The surface this nanobody covers has two parts: a loop rich in valine and proline, and a helical stretch where hydrophobic side chains sit among acidic ones. It belongs to a DUF7661 family protein from Motilibacter.

The target sequence, possibly one domain of that protein: MQRLRFDVYGRLRLEVVRDGGQWRVYRLGDGVRRPDPDVVIPPEVTADRVADVLEVEFHELGEPGREVRRI

The starting nanobody: QVQLQESGGGLVQAGGSLRLSCAASEHTDSFLNLGWFRQAPGKEREFVAAIMTKIDLAYYADSVKGRFTISRDNAKRTQYLQMSSLKPEDTAVYYCAAARGGKGMYLPERYDYWGQGTQVTVSS

Structure prediction before any mutation:
């Protein structure tokens, strides 16, 4: 089971889990994780491309000098 | 002010194919998601397919995966839905849509602009 974590533009953190042939996305905060159902990552996206999808989905949070970063 | 207009709908027998087109009145370069939705009588509007324009990544509803293909031609300001192996359950009004935001590409409430719809009827 792949588990990926991302810092999104220094604004929020996500956990992305490969489970049952699907990507599941969670927001992380205060020791809990909550599903983020509005975020979808197509199942054919490989783990090394997940950040590219998140950059599009959270585009409005982006700033020069900030990025979506695997942590 | 962006206007979207679908075309290419009609009556087709099960197993057949149709190609829907959606023309935009203006440049669509600022839209992060382009999508297709459909609504059958008595049902809620449902997601069919969408494309993330910045990375050309398509996403499909499970019910159409492998049968439908979304694409676009930026020079013509047009997006397409190629439908193959059509089933009576695909009968619906099909809507194209465009979103300035990138989140929630399968959610109709995330889309800012909508076409008027084109009827697709699949006979058995």
């Amino acid at each position: 089971m792949q588990r990926l974590r991302f810092d999104v533009y220094g604004r929020l953190r996500l956990e992305v889990v490969r489970d049952g042939g699907q990507w599941r996305v969670y927001r992380l905060g205060d020791g809990v994780r909550r599903p983020d159902p509005d975020v979808v990552i197509p199942p054919e996206v490989t783990a090394d491309r997940v950040a590219d999808v998140l950059e599009v989905e959270f585009h409005e949070l982006g700033e020069p000098g900030r990025e979506v970063r695997r942590i | 002010q962006v206007q979207l207009q679908e075309s290419g709908g009609g009556l087709v027998q099960a197993g057949g194919s149709l190609r829907l087109s959606c023309a935009a009145s203006e440049h669509t370069d600022s839209f992060l998601n382009l999508g297709w939705f459909r609504q059958a009588p008595g049902k809620e509007r449902e997601f069919v397919a969408a494309i993330m324009t910045k990375i050309d990544l398509a996403y499909y509803a499970d019910s159409v995966k492998g049968r439908f293909t979304i694409s676009r031609d930026n020079a013509k300001r047009t997006q397409y839905l190629q439908m193959s192996s059509l089933k009576p359950e695909d009968t619906a009004v099909y809507y194209c849509a465009a979103a300035r935001g990138g989140k929630g590409m399968y959610l109709p409430e995330r889309y800012d602009y909508w076409g008027q719809g084109t009827q697709v009827t699949v006979s058995s």

Numbering runs sequentially along each chain, without an antibody scheme. At the start, the binder's CDR1 touches target H59, CDR2 covers the helix around V53 and V56 along with part of the loop, and CDR3 gathers around D38 and V40. All structures and changes in binding described here are computational predictions, not observations. Each trial alters the parent sequence, meaning the best design so far.

## Trial 1: L107->H

Swapping L107->H in CDR3 gives a better predicted binder. The leucine rests against target D38, while the histidine has no lasting contact. Removing a greasy group from beside a carboxylate may help, but other contacts shift too: binder K103, for example, gains target E57 and loses its salt bridge to D36. H107 joins the parent sequence.

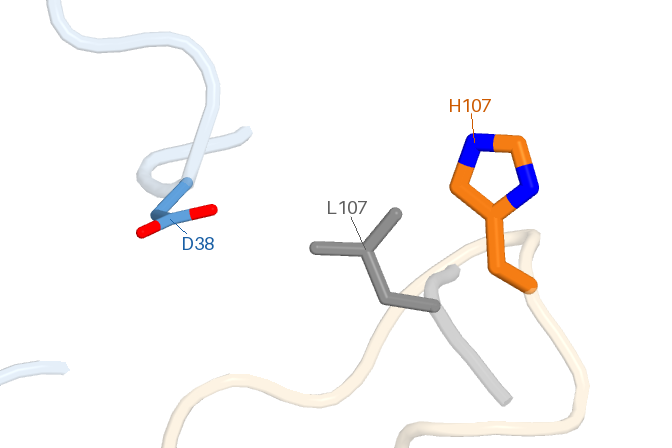
L107->H near target D38, with the old side chain gray, the new one orange and the target in blue. Each close-up shows one of several predicted models, with close polar atoms joined by dashes; only those that persist from model to model count as bonds in the text.

## Trial 2: M52->A and R110->Y

With M52->A in CDR2 and R110->Y in CDR3, predicted binding is much weaker. In the parent sequence, M52 lies across target V53, V56 and E57, and R110 forms a salt bridge with D38. The variant cannot be placed reliably on the target. Lost packing, lost charge or both could be responsible.

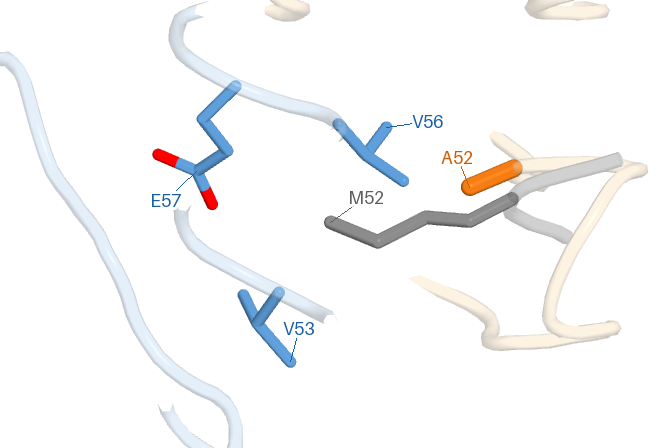
M52->A with target V53, V56 and E57.

## Trial 3: M52->Y

On its own, M52->Y makes a far poorer predicted binder. The methionine's fit against the target helix gives way to an uncertain binding arrangement. One possibility is that the surroundings in this parent sequence accommodate a flexible chain more easily than a rigid ring.

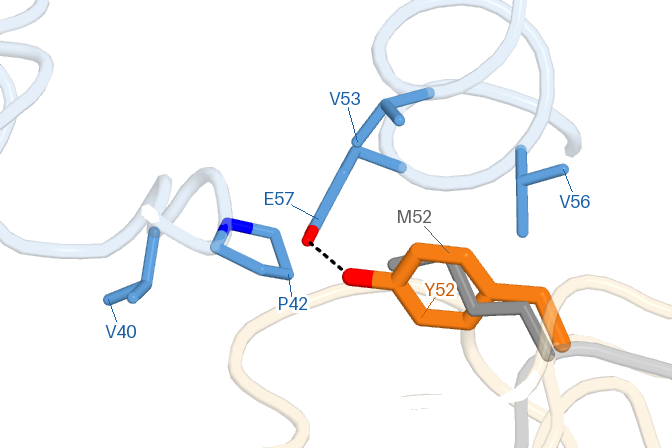
M52->Y with target V40, P42, V53, V56 and E57.

## Trial 4: K103->L

The CDR3 swap K103->L weakens predicted binding sharply. Lysine lies against target D38, E57 and F58. Leucine keeps the last two and adds a backbone hydrogen bond to E57, but loses D38. A positive charge probably suits this acidic patch, even with the target's like-charged R27 nearby.

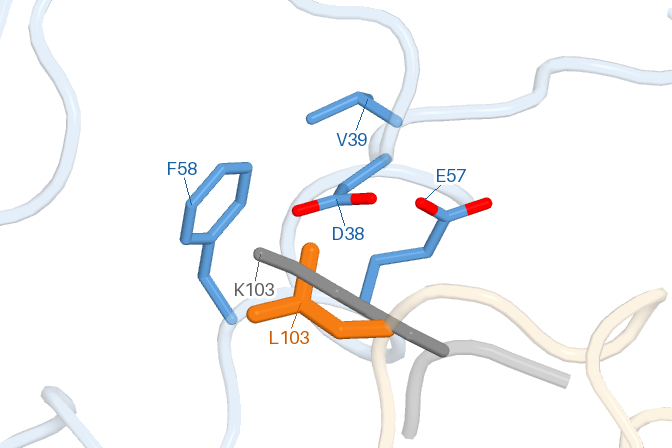
K103->L with target D38, V39, E57 and F58.

## Trial 5: I55->W

Predicted binding is also much weaker after I55->W in CDR2. Isoleucine nestles against D52, V53 and V56 on the target helix, whereas the tryptophan variant has no dependable placement. Its double ring may be too bulky for that spot.

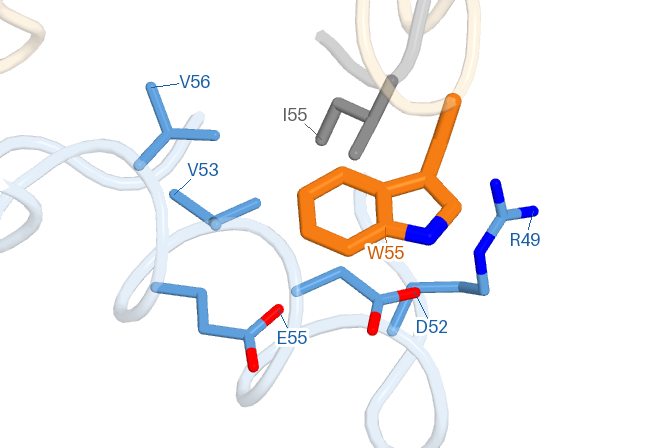
I55->W with target R49, D52, V53, E55 and V56.

## Trial 6: M52->Y and M105->L

Pairing M52->Y with M105->L in CDR3 yields a much poorer predicted binder. The two methionines cover the target helix and V40 respectively, and where their replacements sit is unclear. Leucine, about as large as the methionine it replaces, does not rescue the tyrosine.

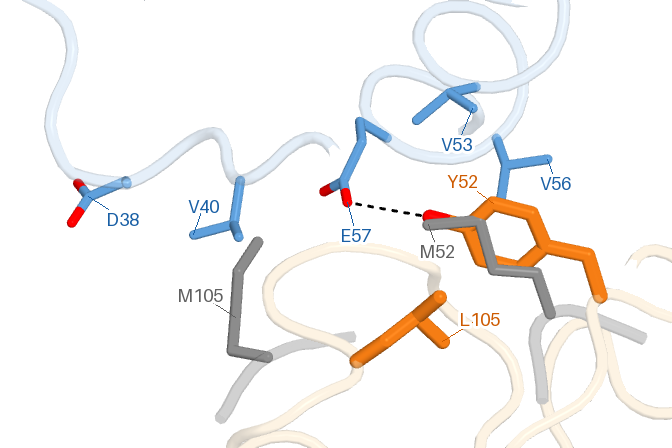
M52->Y and M105->L with target D38, V40, V53, V56 and E57.

## Trial 7: M105->V

The single swap M105->V weakens predicted binding. Methionine reaches target V40, but the shorter valine makes no consistent contact. The likely cost is a hydrophobic contact given up with nothing gained in return.

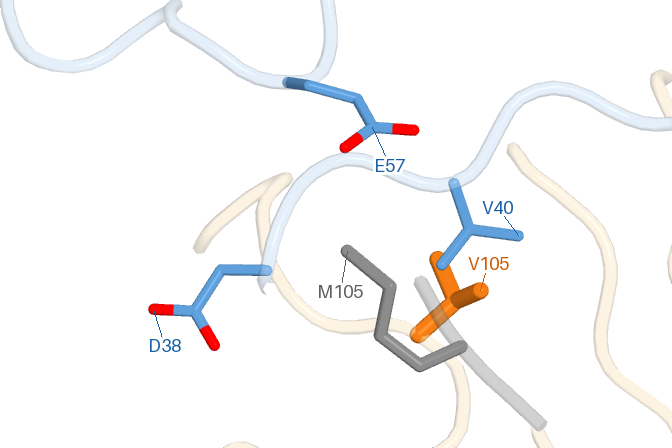
M105->V with target D38, V40 and E57.

## Trial 8: L32->Q and R110->Y

Together, L32->Q in CDR1 and R110->Y make a far poorer predicted binder. They remove the leucine that leans on target H59 and the arginine that pairs with D38, leaving no trustworthy model of the complex. Both variants carrying Y110 fare badly, which casts suspicion on the lost salt bridge without isolating it.

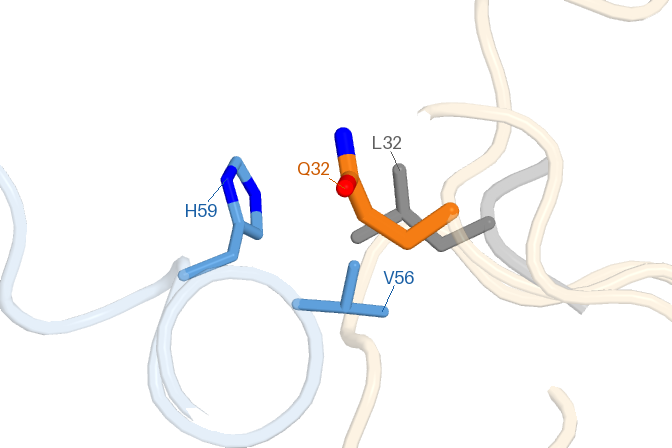
L32->Q with target V56 and H59.

## Trial 9: L32->H

Predicted binding is weaker with L32->H. Histidine meets target H59 just as leucine does, and binder K103 even trades packing against D38 for a salt bridge. The contacts do not explain the loss, though a nonpolar side chain may simply fit better here.

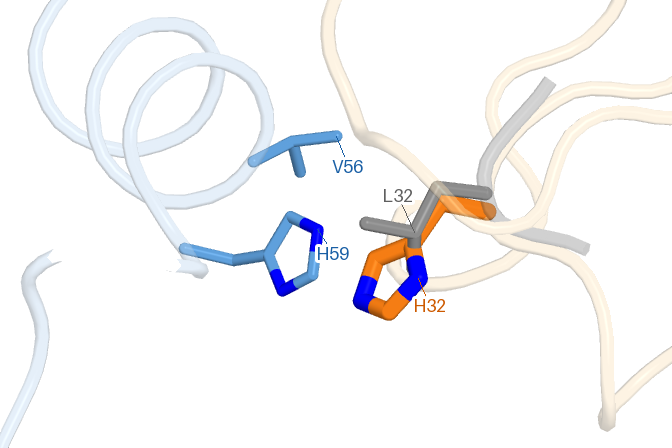
L32->H with target V56 and H59.

## Trial 10: G101->R

In CDR3, G101->R produces a poorer predicted binder. Glycine has no regular partner on the target, while arginine grazes E60, and neighboring binder G102 gains a backbone hydrogen bond to that glutamate. These additions may be too small to repay the loss of glycine's flexibility.

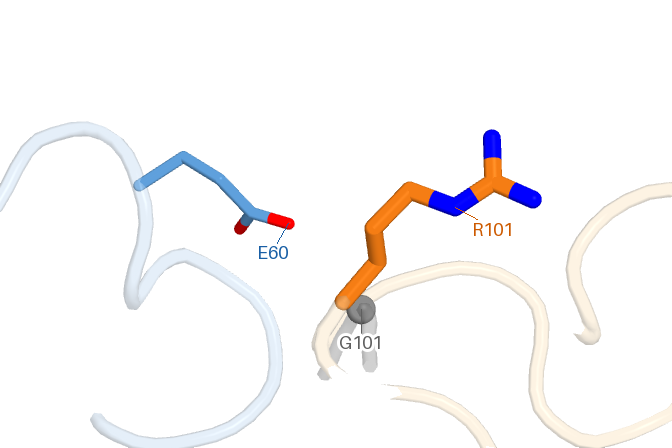
G101->R with target E60.

## Trial 11: G102->M

One position along, G102->M leaves predicted binding far weaker. Glycine just brushes target V56 and E57, and with methionine the nanobody finds no convincing position. The loop may pass too close to the helix to leave room for a long side chain.

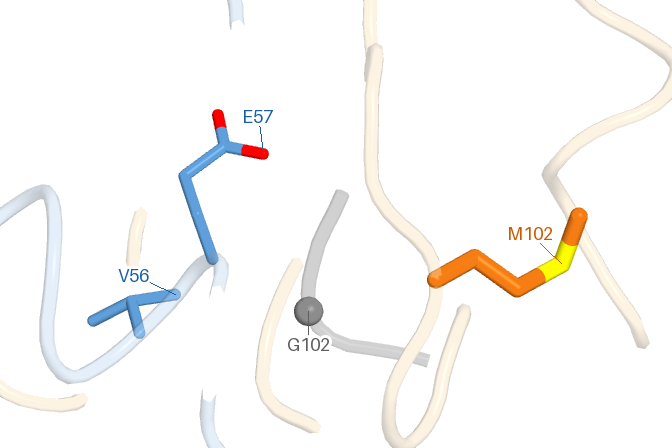
G102->M with target V56 and E57.

## Trial 12: L32->Y and M105->I

The variant with L32->Y and M105->I is a much poorer predicted binder. The original residues touch target H59 and V40 respectively, but the new complex is too uncertain to read. Single swaps at each position have already cost something, so either change could contribute.

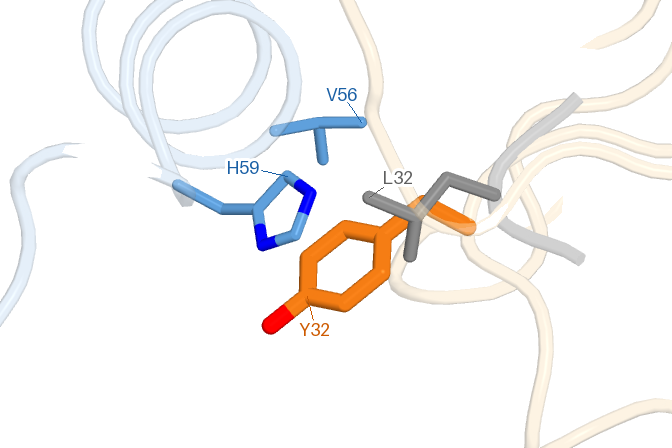
L32->Y with target V56 and H59.

## Trial 13: G104->A

Adding a methyl group to CDR3 through G104->A strengthens predicted binding. Neither residue holds a steady contact with the target. Elsewhere, binder I55 gains a backbone hydrogen bond to target R49, and binder K103 is no longer near the positive charge of target R27. Alanine may act indirectly by restricting the loop's shape. A104 joins H107 in the parent sequence.

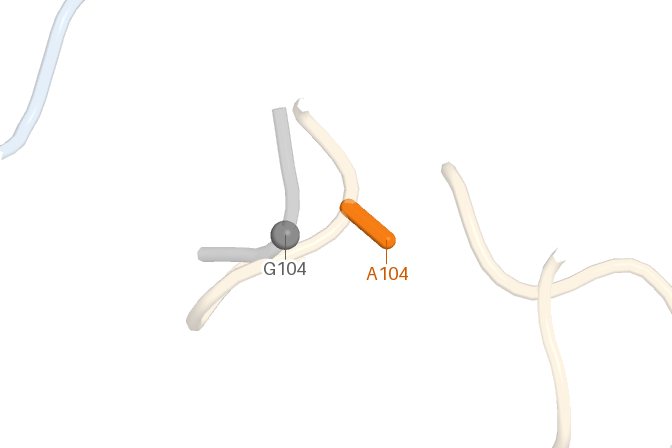
G104->A, with no target residue close enough to be drawn.

## Trial 14: M52->Y and M105->G

Combining M52->Y with M105->G gives a better predicted binder. In the parent sequence, M52 now touches target V53 and V56, while M105 touches V40, P42 and E57. Tyrosine keeps both helix valines, reaches P42 and hydrogen bonds to E57, as glycine withdraws from the interface. Binder L57 also picks up target R49, and R110 adds a hydrogen bond to the backbone of D38.

Plausibly, glycine vacates space that the ring needs, which would explain why Y52 fares badly alongside methionine or leucine at 105. Those earlier variants also lack A104, however, and G105 is never tested alone. Both swaps are carried forward.

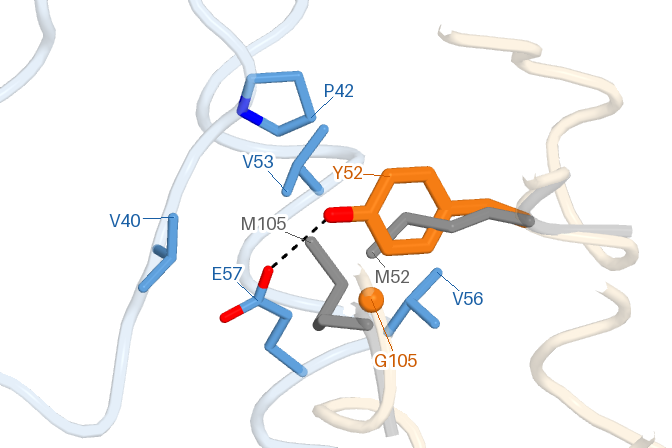
M52->Y and M105->G with target V40, P42, V53, V56 and E57.

## Trial 15: R100->S

Predicted binding becomes much weaker with R100->S in CDR3. Arginine has no stable target contact, and serine only skims target H59, so direct contacts offer little explanation. The arginine might support the loop or complement the site's negative charge from a distance.

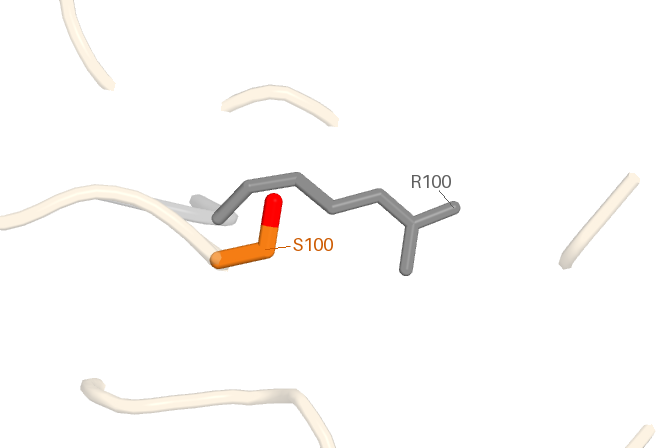
R100->S, with no target residue near enough to show.

## Trial 16: A99->S

At the base of CDR3, A99->S makes a far poorer predicted binder. Neither residue engages the target, yet the interface shifts. Binder L57 loses target V45 and R49, and K103 loses D38, while A104 gains V40 and E57. The added hydroxyl may disturb how the loop is seated.

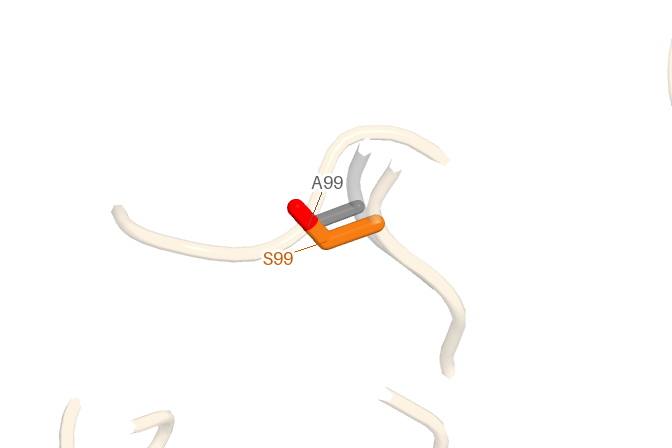
A99->S, with no target residue within drawing range.

## The resulting design

The best design comes from trial 14 and carries M52->Y, G104->A, M105->G and L107->H. It is a far better predicted binder than the starting nanobody, although confidence in its modelled interface is only moderate.

Its sequence: QVQLQESGGGLVQAGGSLRLSCAASEHTDSFLNLGWFRQAPGKEREFVAAIYTKIDLAYYADSVKGRFTISRDNAKRTQYLQMSSLKPEDTAVYYCAAARGGKAGYHPERYDYWGQGTQVTVSS

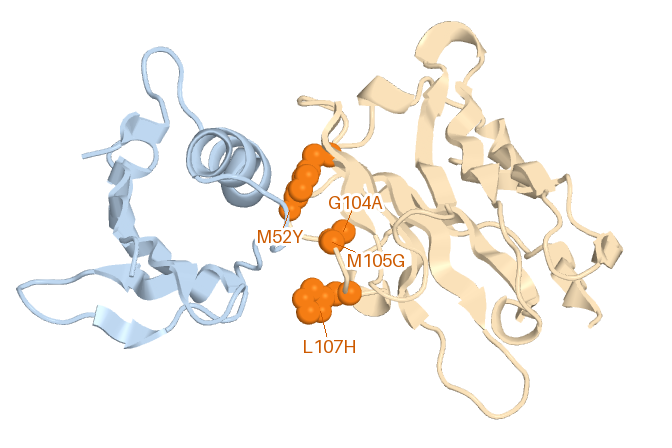
The whole complex, with the target pale blue, the binder pale orange and side chains that differ from the start as orange spheres.

The predictions favor a hydrophobic center bordered by positive charge. On the binder, Y52 and I55 cover target V53 and V56, with the tyrosine also hydrogen bonding to E57. Leucine is the best residue tried at 32, against target H59. Binder L57, Y59 and Y106 cover the target loop from V40 to V45, and framework K65 pairs with E44, though none of these is varied. The acidic patch at D38 and E57 appears to want the long, positive side chains of binder K103 and R110, with direct evidence only for K103.

Loop shape seems to matter too. The predictions favor keeping A99, R100, G101 and G102, with alanine at 104 and histidine at 107, although these touch the target little or not at all. They argue against tryptophan at 55, long side chains at 101 or 102, and leucine in place of K103. Positions 52 and 105 are best chosen together: valine at 105 alone weakens predicted binding, and tyrosine at 52 is favored only in the design that also has A104 and G105.